Interviewer: The target is a pathogenicity island protein from Staphylococcus: MNWNKEDLLCEFEVLKDKINDVLTAHTWHGDDMYRFKDLTNNNAREHYVMGYIESRIQHEQTTDLLTMYLERFDSLTAQFSKLLEKEKNASPQAGKQNDDAQNKIFK

The starting minibinder is: SNIDAIRGILIMTYEFLFEFALQEFYERRVAQGASEEDAEAVVEEFEALFEEVAEAFQNGEISHQEFQRAVDGYREALRQ

Here is the predicted structure of the unmutated complex.
């Protein structure tokens, strides 16, 4: 698959939004699960026990999603590195403009 | 912890997007006739700003929304 820079940036924006969604869901679950600051009363203990299975599922889902998004991040950065190598080895037009300017930030 | 890992991955993703904005800024300013030294000085200033807010976000000193707003603001400033 040959993507240009705009396509890759769009995919990084999508990945960012997906990771934002994971953080949001994780925070909401934490706020609900741990709304009592300790387990000193029966109501707090009952809420915690009743939520155990859901909390385990949320943990597993968060782990799976982060694993998948890390793999996606690695794939996208590899594709971007490949694109930079093609530009570096491309026509004299790219090299004529500026040796360091074109890839000053990305090395 | 999971929250630290999630924040770290998010910071990495924002950093990539921010570095692209820095590269586009640098190339544009040099093409417009700015010296490489002057363009690089601005890049270094924005890199320091990003590191500061990313550290604050990683440490829980600012919210995710505050982090996002700061980075998006820096990216917009770099487009000018």
């Amino acid at each position: 698959m040959n993507w240009n820079k705009e396509d890759l940036l769009c995919e990084f924006e999508v990945l960012k939004d997906k990771i934002n969604d994971v953080l949001t869901a994780h925070t909401w679950h934490g706020d609900d699960m741990y709304r009592f600051k300790d387990l000193t009363n029966n109501n707090a203990r009952e809420h915690y026990v009743m939520g155990y299975i859901e909390s385990r599922i949320q943990h597993e889902q968060t782990t799976d999603l982060l694993t998948m998004y890390l793999e996606r991040f690695d794939s996208l950065t590899a594709q971007f590195s490949k694109l930079l190598e093609k530009e570096k080895n491309a026509s004299p037009q790219a090299g004529k403009q500026n040796d360091d300017a074109q890839n000053k930030i990305f090395k | 912890s999971n929250i630290d890992a999630i924040r770290g991955i998010l910071i990495m993703t924002y950093e990539f997007l921010f570095e692209f904005a820095l590269q586009e800024f640098y190339e544009r300013r040099v093409a417009q006739g700015a010296s490489e030294e002057d363009a690089e000085a601005v890049v270094e200033e924005f890199e320091a700003l990003f590191e500061e807010v990313a550290e604050a976000f990683q440490n829980g000193e600012i919210s995710h929304q505050e982090f996002q707003r700061a980075v998006d603001g820096y990216r917009e400033a770099l487009r000018q």

Designer: Every structure and binding outcome here comes from computation rather than experiment.

Interviewer: What does the first step, L22P in the binder's first helix, do?

Designer: It is predicted to impair binding severely. L22 rests against target I105, whereas the proline variant has no reliable placement on the target. Proline lacks the backbone NH that a helix needs, so the damage probably extends beyond that contact.

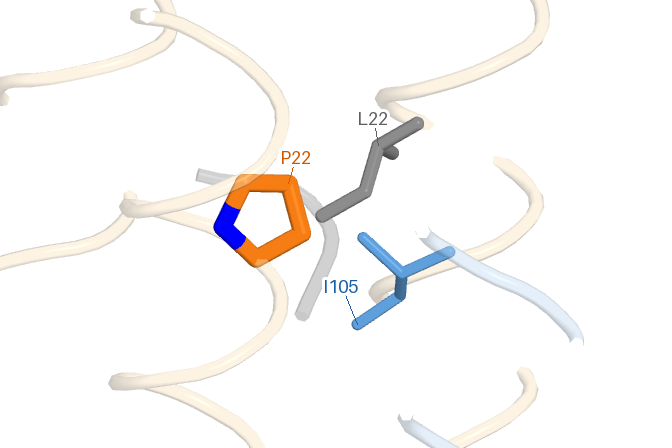
Binder L22P beside target I105, with the old side chain gray, the new one orange and the target blue. Only one of the repeated predictions is pictured each time, with dashes for its possible hydrogen bonds; the text follows the consensus of the predictions, so the two can differ.

Interviewer: What about Y14N+R75K, in the first and third helices?

Designer: The modelled interface improves, and this becomes the parent sequence. Both positions keep their partners: N14 touches target K16, and K75 retains the salt bridge to target E13, still near the like-charged K16. Elsewhere, binder H64 gains a hydrogen bond to target T24 and binder T13 reaches target L15, while some contacts go, including binder I6 with target H26. Neither change can be credited alone.

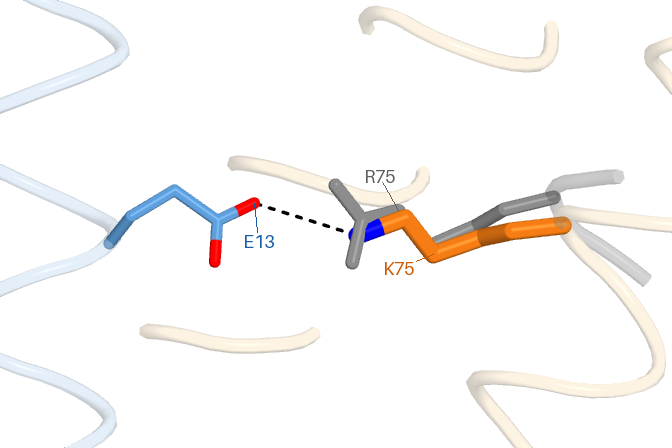
Binder R75K with target E13.

Interviewer: How does Y26K, in the first helix, compare with that parent?

Designer: The prediction is about level, so Y26 stays. The tyrosine lies against target A101, in a loop, while lysine finds no lasting partner. That contact appears dispensable, or is offset by new ones such as binder A5 and I9 against target L66.

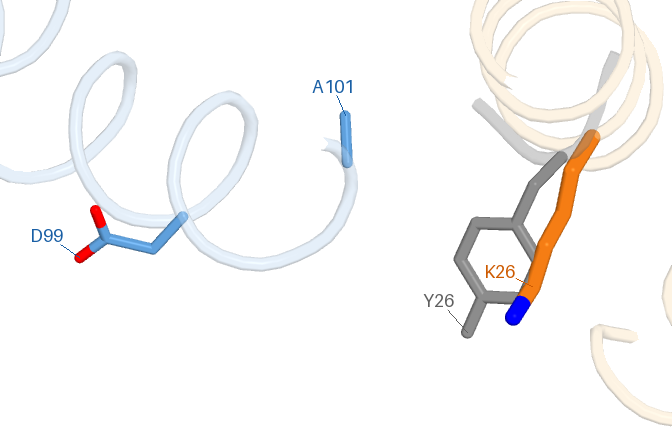
Binder Y26K with target D99 and A101.

Interviewer: And L10A, earlier in that helix?

Designer: This is expected to hurt badly. L10 sits against target I19, N20 and L23, and with alanine no dependable complex emerges. A methyl group is probably too small to cover this largely hydrophobic stretch of helix.

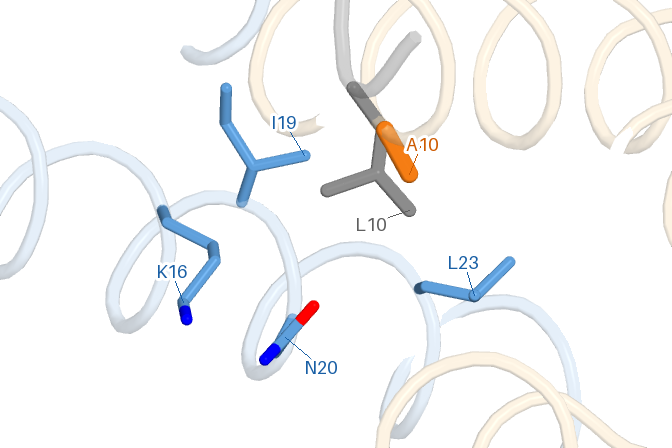
Binder L10A facing target K16, I19, N20 and L23.

Interviewer: What happens with F16I, midway along the first helix?

Designer: Predicted binding hardly moves, and the parent keeps F16. Phenylalanine touches target F12 and F80; isoleucine keeps F12 and trades F80 for F73. This aromatic cluster seems to allow more than one hydrophobic fit.

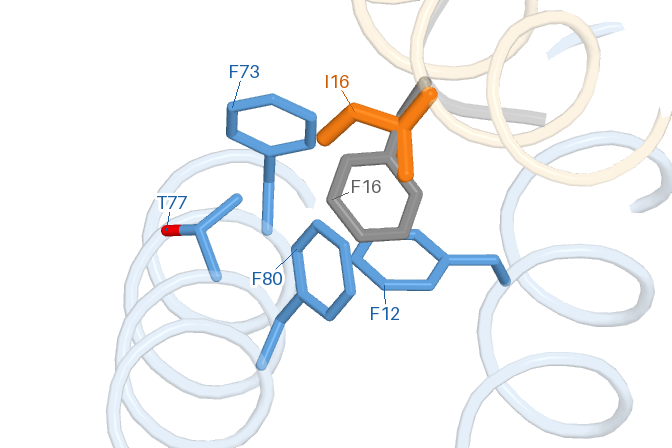
Binder F16I among target F12, F73, T77 and F80.

Interviewer: Back at binder position 10, what does L10I do?

Designer: The modelled interface deteriorates sharply, so L10 remains. Leucine's packing against target I19, N20 and L23 gives way to an uncertain binding arrangement. Isoleucine is the same size but branches closer to the backbone. Together with the alanine result, that suggests the site needs leucine's shape as well as its bulk.

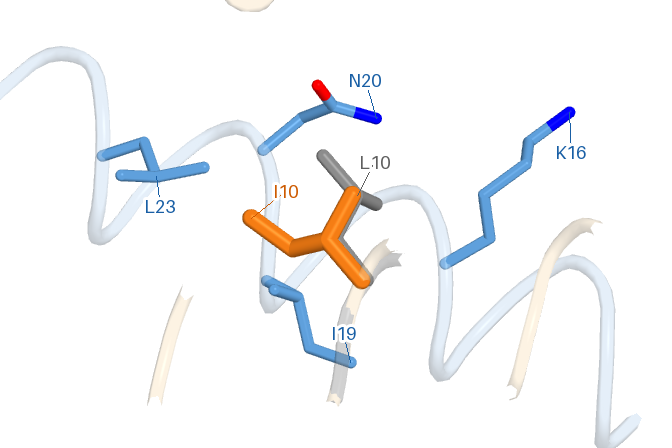
Binder L10I, laid onto the earlier design's pose, with target K16, I19, N20 and L23.

Interviewer: How about L17F, also in the first helix?

Designer: It is predicted to impair binding greatly and is dropped. L17 nestles against target F12, E13 and K16, but the phenylalanine variant cannot be placed with confidence. A broad, rigid ring may not fit where leucine does.

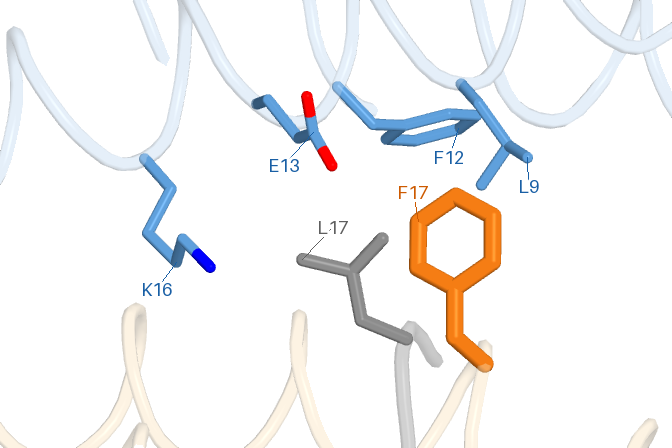
Binder L17F beside target L9, F12, E13 and K16.

Interviewer: What comes of H64Q, in the third helix?

Designer: That change is expected to help, and it joins the parent sequence. Histidine touches target N20, L23 and T24, with a hydrogen bond to T24. Glutamine keeps that bond and the L23 contact, and adds hydrogen bonds to N20, including its backbone. A flexible amide that both donates and accepts plausibly suits this polar patch better.

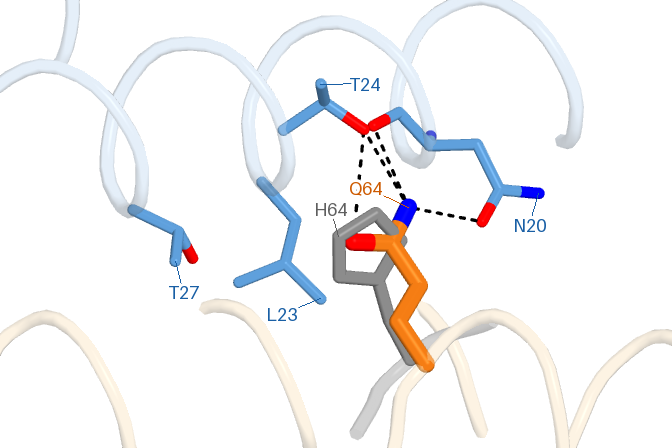
Binder H64Q with target N20, L23, T24 and T27.

Interviewer: And E40D, in the second helix?

Designer: It makes little predicted difference, and E40 is retained. Glutamate forms a salt bridge with target K104, while the shorter aspartate makes no persistent target contact. The bridge probably contributes little, as is common for exposed charge pairs.

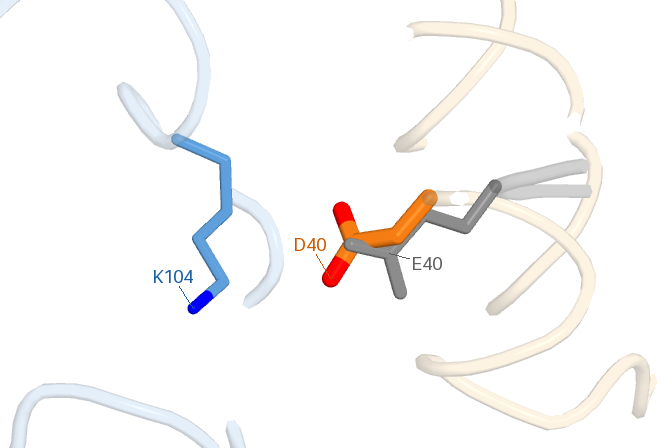
Binder E40D with target K104.

Interviewer: What does E19F do in the first helix?

Designer: The modelled interface deteriorates, so the parent stands. E19 lies against target I105 and F106, whereas phenylalanine meets K104 and I105. Binder F20 also loses target F106, and binder Q23 loses its hydrogen bond to the backbone of target A101. The ring may push the target's loop into a less favorable position.

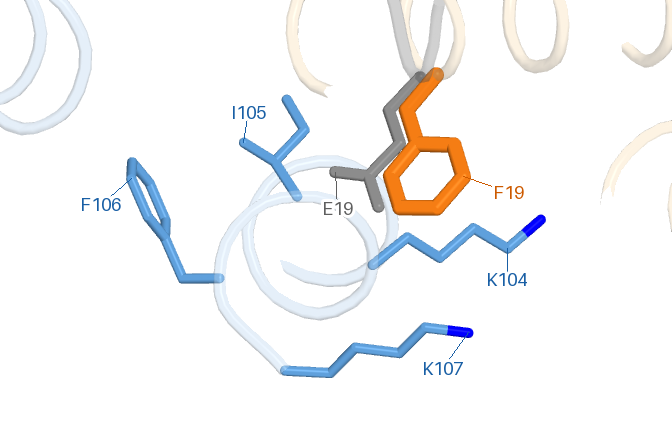
Binder E19F alongside target K104, I105, F106 and K107.

Interviewer: Suppose the step is F16L+E19V?

Designer: The pair is expected to hurt and is not carried forward. Binder L16 keeps target F12 but exchanges F80 and F106 for I105. Binder V19 touches target A101 and K104 instead of I105 and F106. A salt bridge appears between binder E47 and target K104, yet binder F20 again loses target F106. A shifted loop could be responsible, but the blame cannot be assigned to either change.

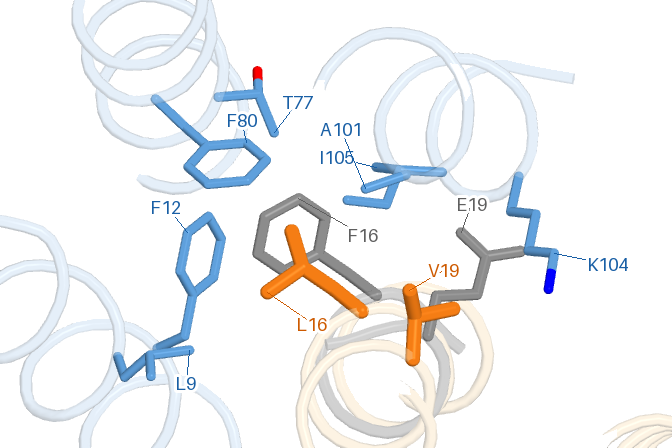
Binder F16L+E19V with target residues including F12, F80, A101, K104 and I105.

Interviewer: How does I9V, in the first helix, fare?

Designer: Predicted binding is essentially unchanged, and the parent keeps I9. Valine reaches the same target residues as isoleucine, I19, L66 and L70, so isoleucine's extra carbon seems to add little.

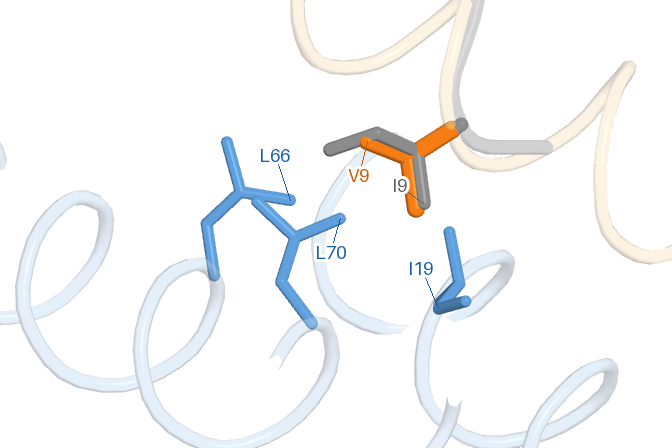
Binder I9V facing target I19, L66 and L70.

Interviewer: What about F16I+Q68A, spanning the first and third helices?

Designer: Together they are about neutral in the prediction, and neither is adopted. Binder I16 touches target F12 and F73, giving up F80 and F106, while A68 loses glutamine's contact with target N20. Since F16I was also neutral on an earlier parent, the Q68 contact is probably minor.

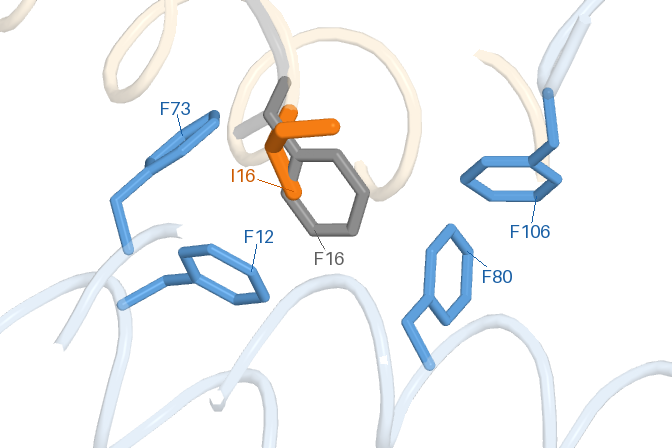
Binder F16I with target F12, F73, F80 and F106.

Interviewer: And Q68D on its own?

Designer: It is predicted to impair binding, so Q68 stays. Glutamine rests on target N20, which aspartate only grazes. That loss alone doesn't explain the result, because the alanine variant gives up the contact without an evident penalty. Aspartate's charge or its poor helix-forming tendency may be the cost.

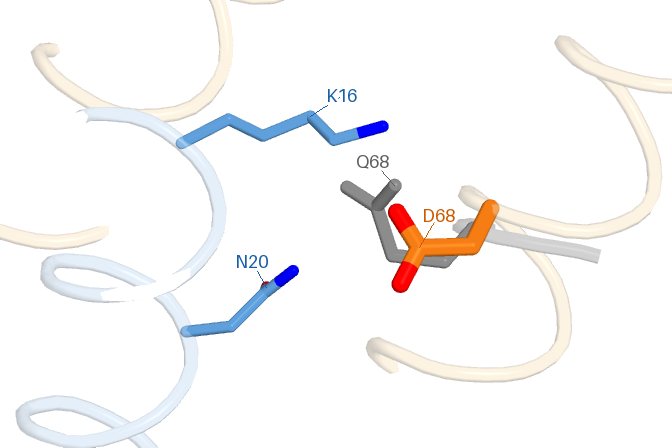
Binder Q68D near target K16 and N20.

Interviewer: What is the effect of I9L?

Designer: The modelled interface improves, and L9 enters the parent sequence. Leucine holds on to target I19, L66 and L70 and also reaches Y69 and F73. It branches farther from the backbone than isoleucine or valine, which likely lets it fill more of this hydrophobic groove between the target's helices.

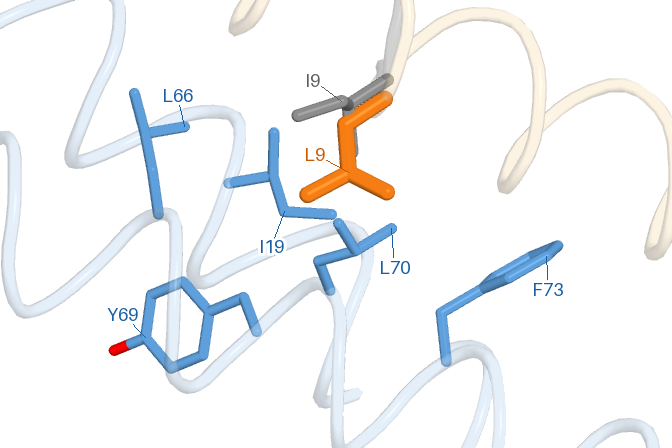
Binder I9L among target I19, L66, Y69, L70 and F73.

Interviewer: And L9P at that same position?

Designer: That is expected to hurt a great deal, and leucine is kept. L9 spans the groove from target I19 to F73, but the proline variant has no convincing docked position. Proline probably both distorts the binder's helix and leaves the groove underfilled.

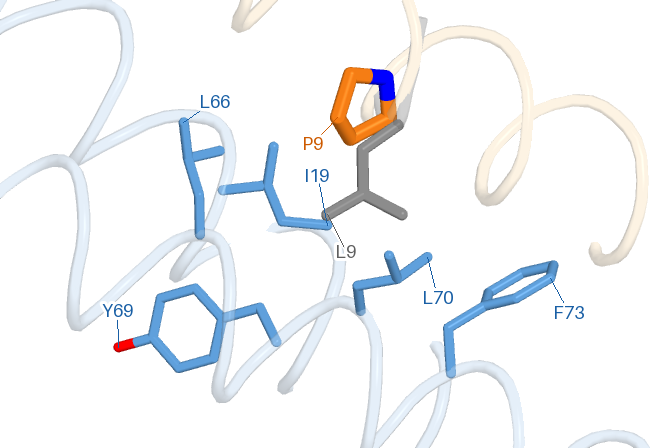
Binder L9P, laid onto the earlier design's pose, with target I19, L66, Y69, L70 and F73.

Interviewer: What does F20E do, farther along the first helix?

Designer: The modelled interface is about as good as before, so F20 remains. Phenylalanine touches target K5, L9 and F106. Glutamate forms a salt bridge with target K5 and touches target L9 and F80. The charge pair may make up for the lost aromatic packing.

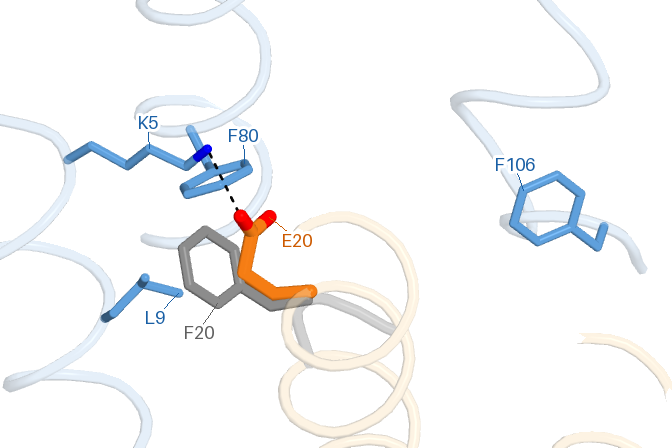
Binder F20E with target K5, L9, F80 and F106.

Interviewer: Which design ranks best overall?

Designer: The one carrying I9L+Y14N+H64Q+R75K. Its predicted interface is confident and far better than that of the start. Its sequence is: SNIDAIRGLLIMTNEFLFEFALQEFYERRVAQGASEEDAEAVVEEFEALFEEVAEAFQNGEISQQEFQRAVDGYKEALRQ

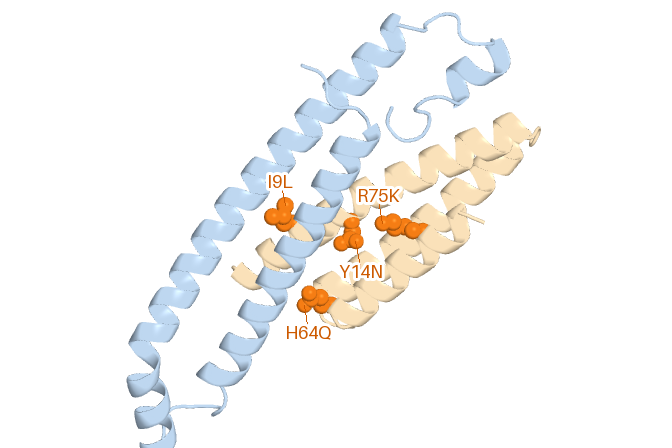
The whole final complex, with the target pale blue, the binder pale orange and the side chains that differ from the start as orange spheres.

Interviewer: So what does this target want from a binder?

Designer: The predictions favor an unbroken first helix with closely fitted hydrophobic side chains. Leucine is the preferred residue among those tried at binder position 9, in the groove lined by target I19, L66, Y69, L70 and F73. It is also preferred at binder position 10, against target I19 and N20, and at 17, against target F12, E13 and K16.

Around that core, they favor glutamine at binder position 64 to hydrogen-bond with target N20 and T24, and glutamate at 19 beside target I105 and F106. Binder Q23 bonds to that loop's backbone, though no step tests it. Binder N14 and K75, near target K16 and E13, are supported only as a pair. There is more freedom at binder positions 16, which accepts phenylalanine or isoleucine, and 20, which accepts phenylalanine or glutamate, as well as at 26 and 40.

In the binder, the predictions argue most strongly against proline at 9 or 22, alanine or isoleucine at 10, and phenylalanine at 17. They also disfavor phenylalanine at 19, the F16L+E19V pair and aspartate at 68.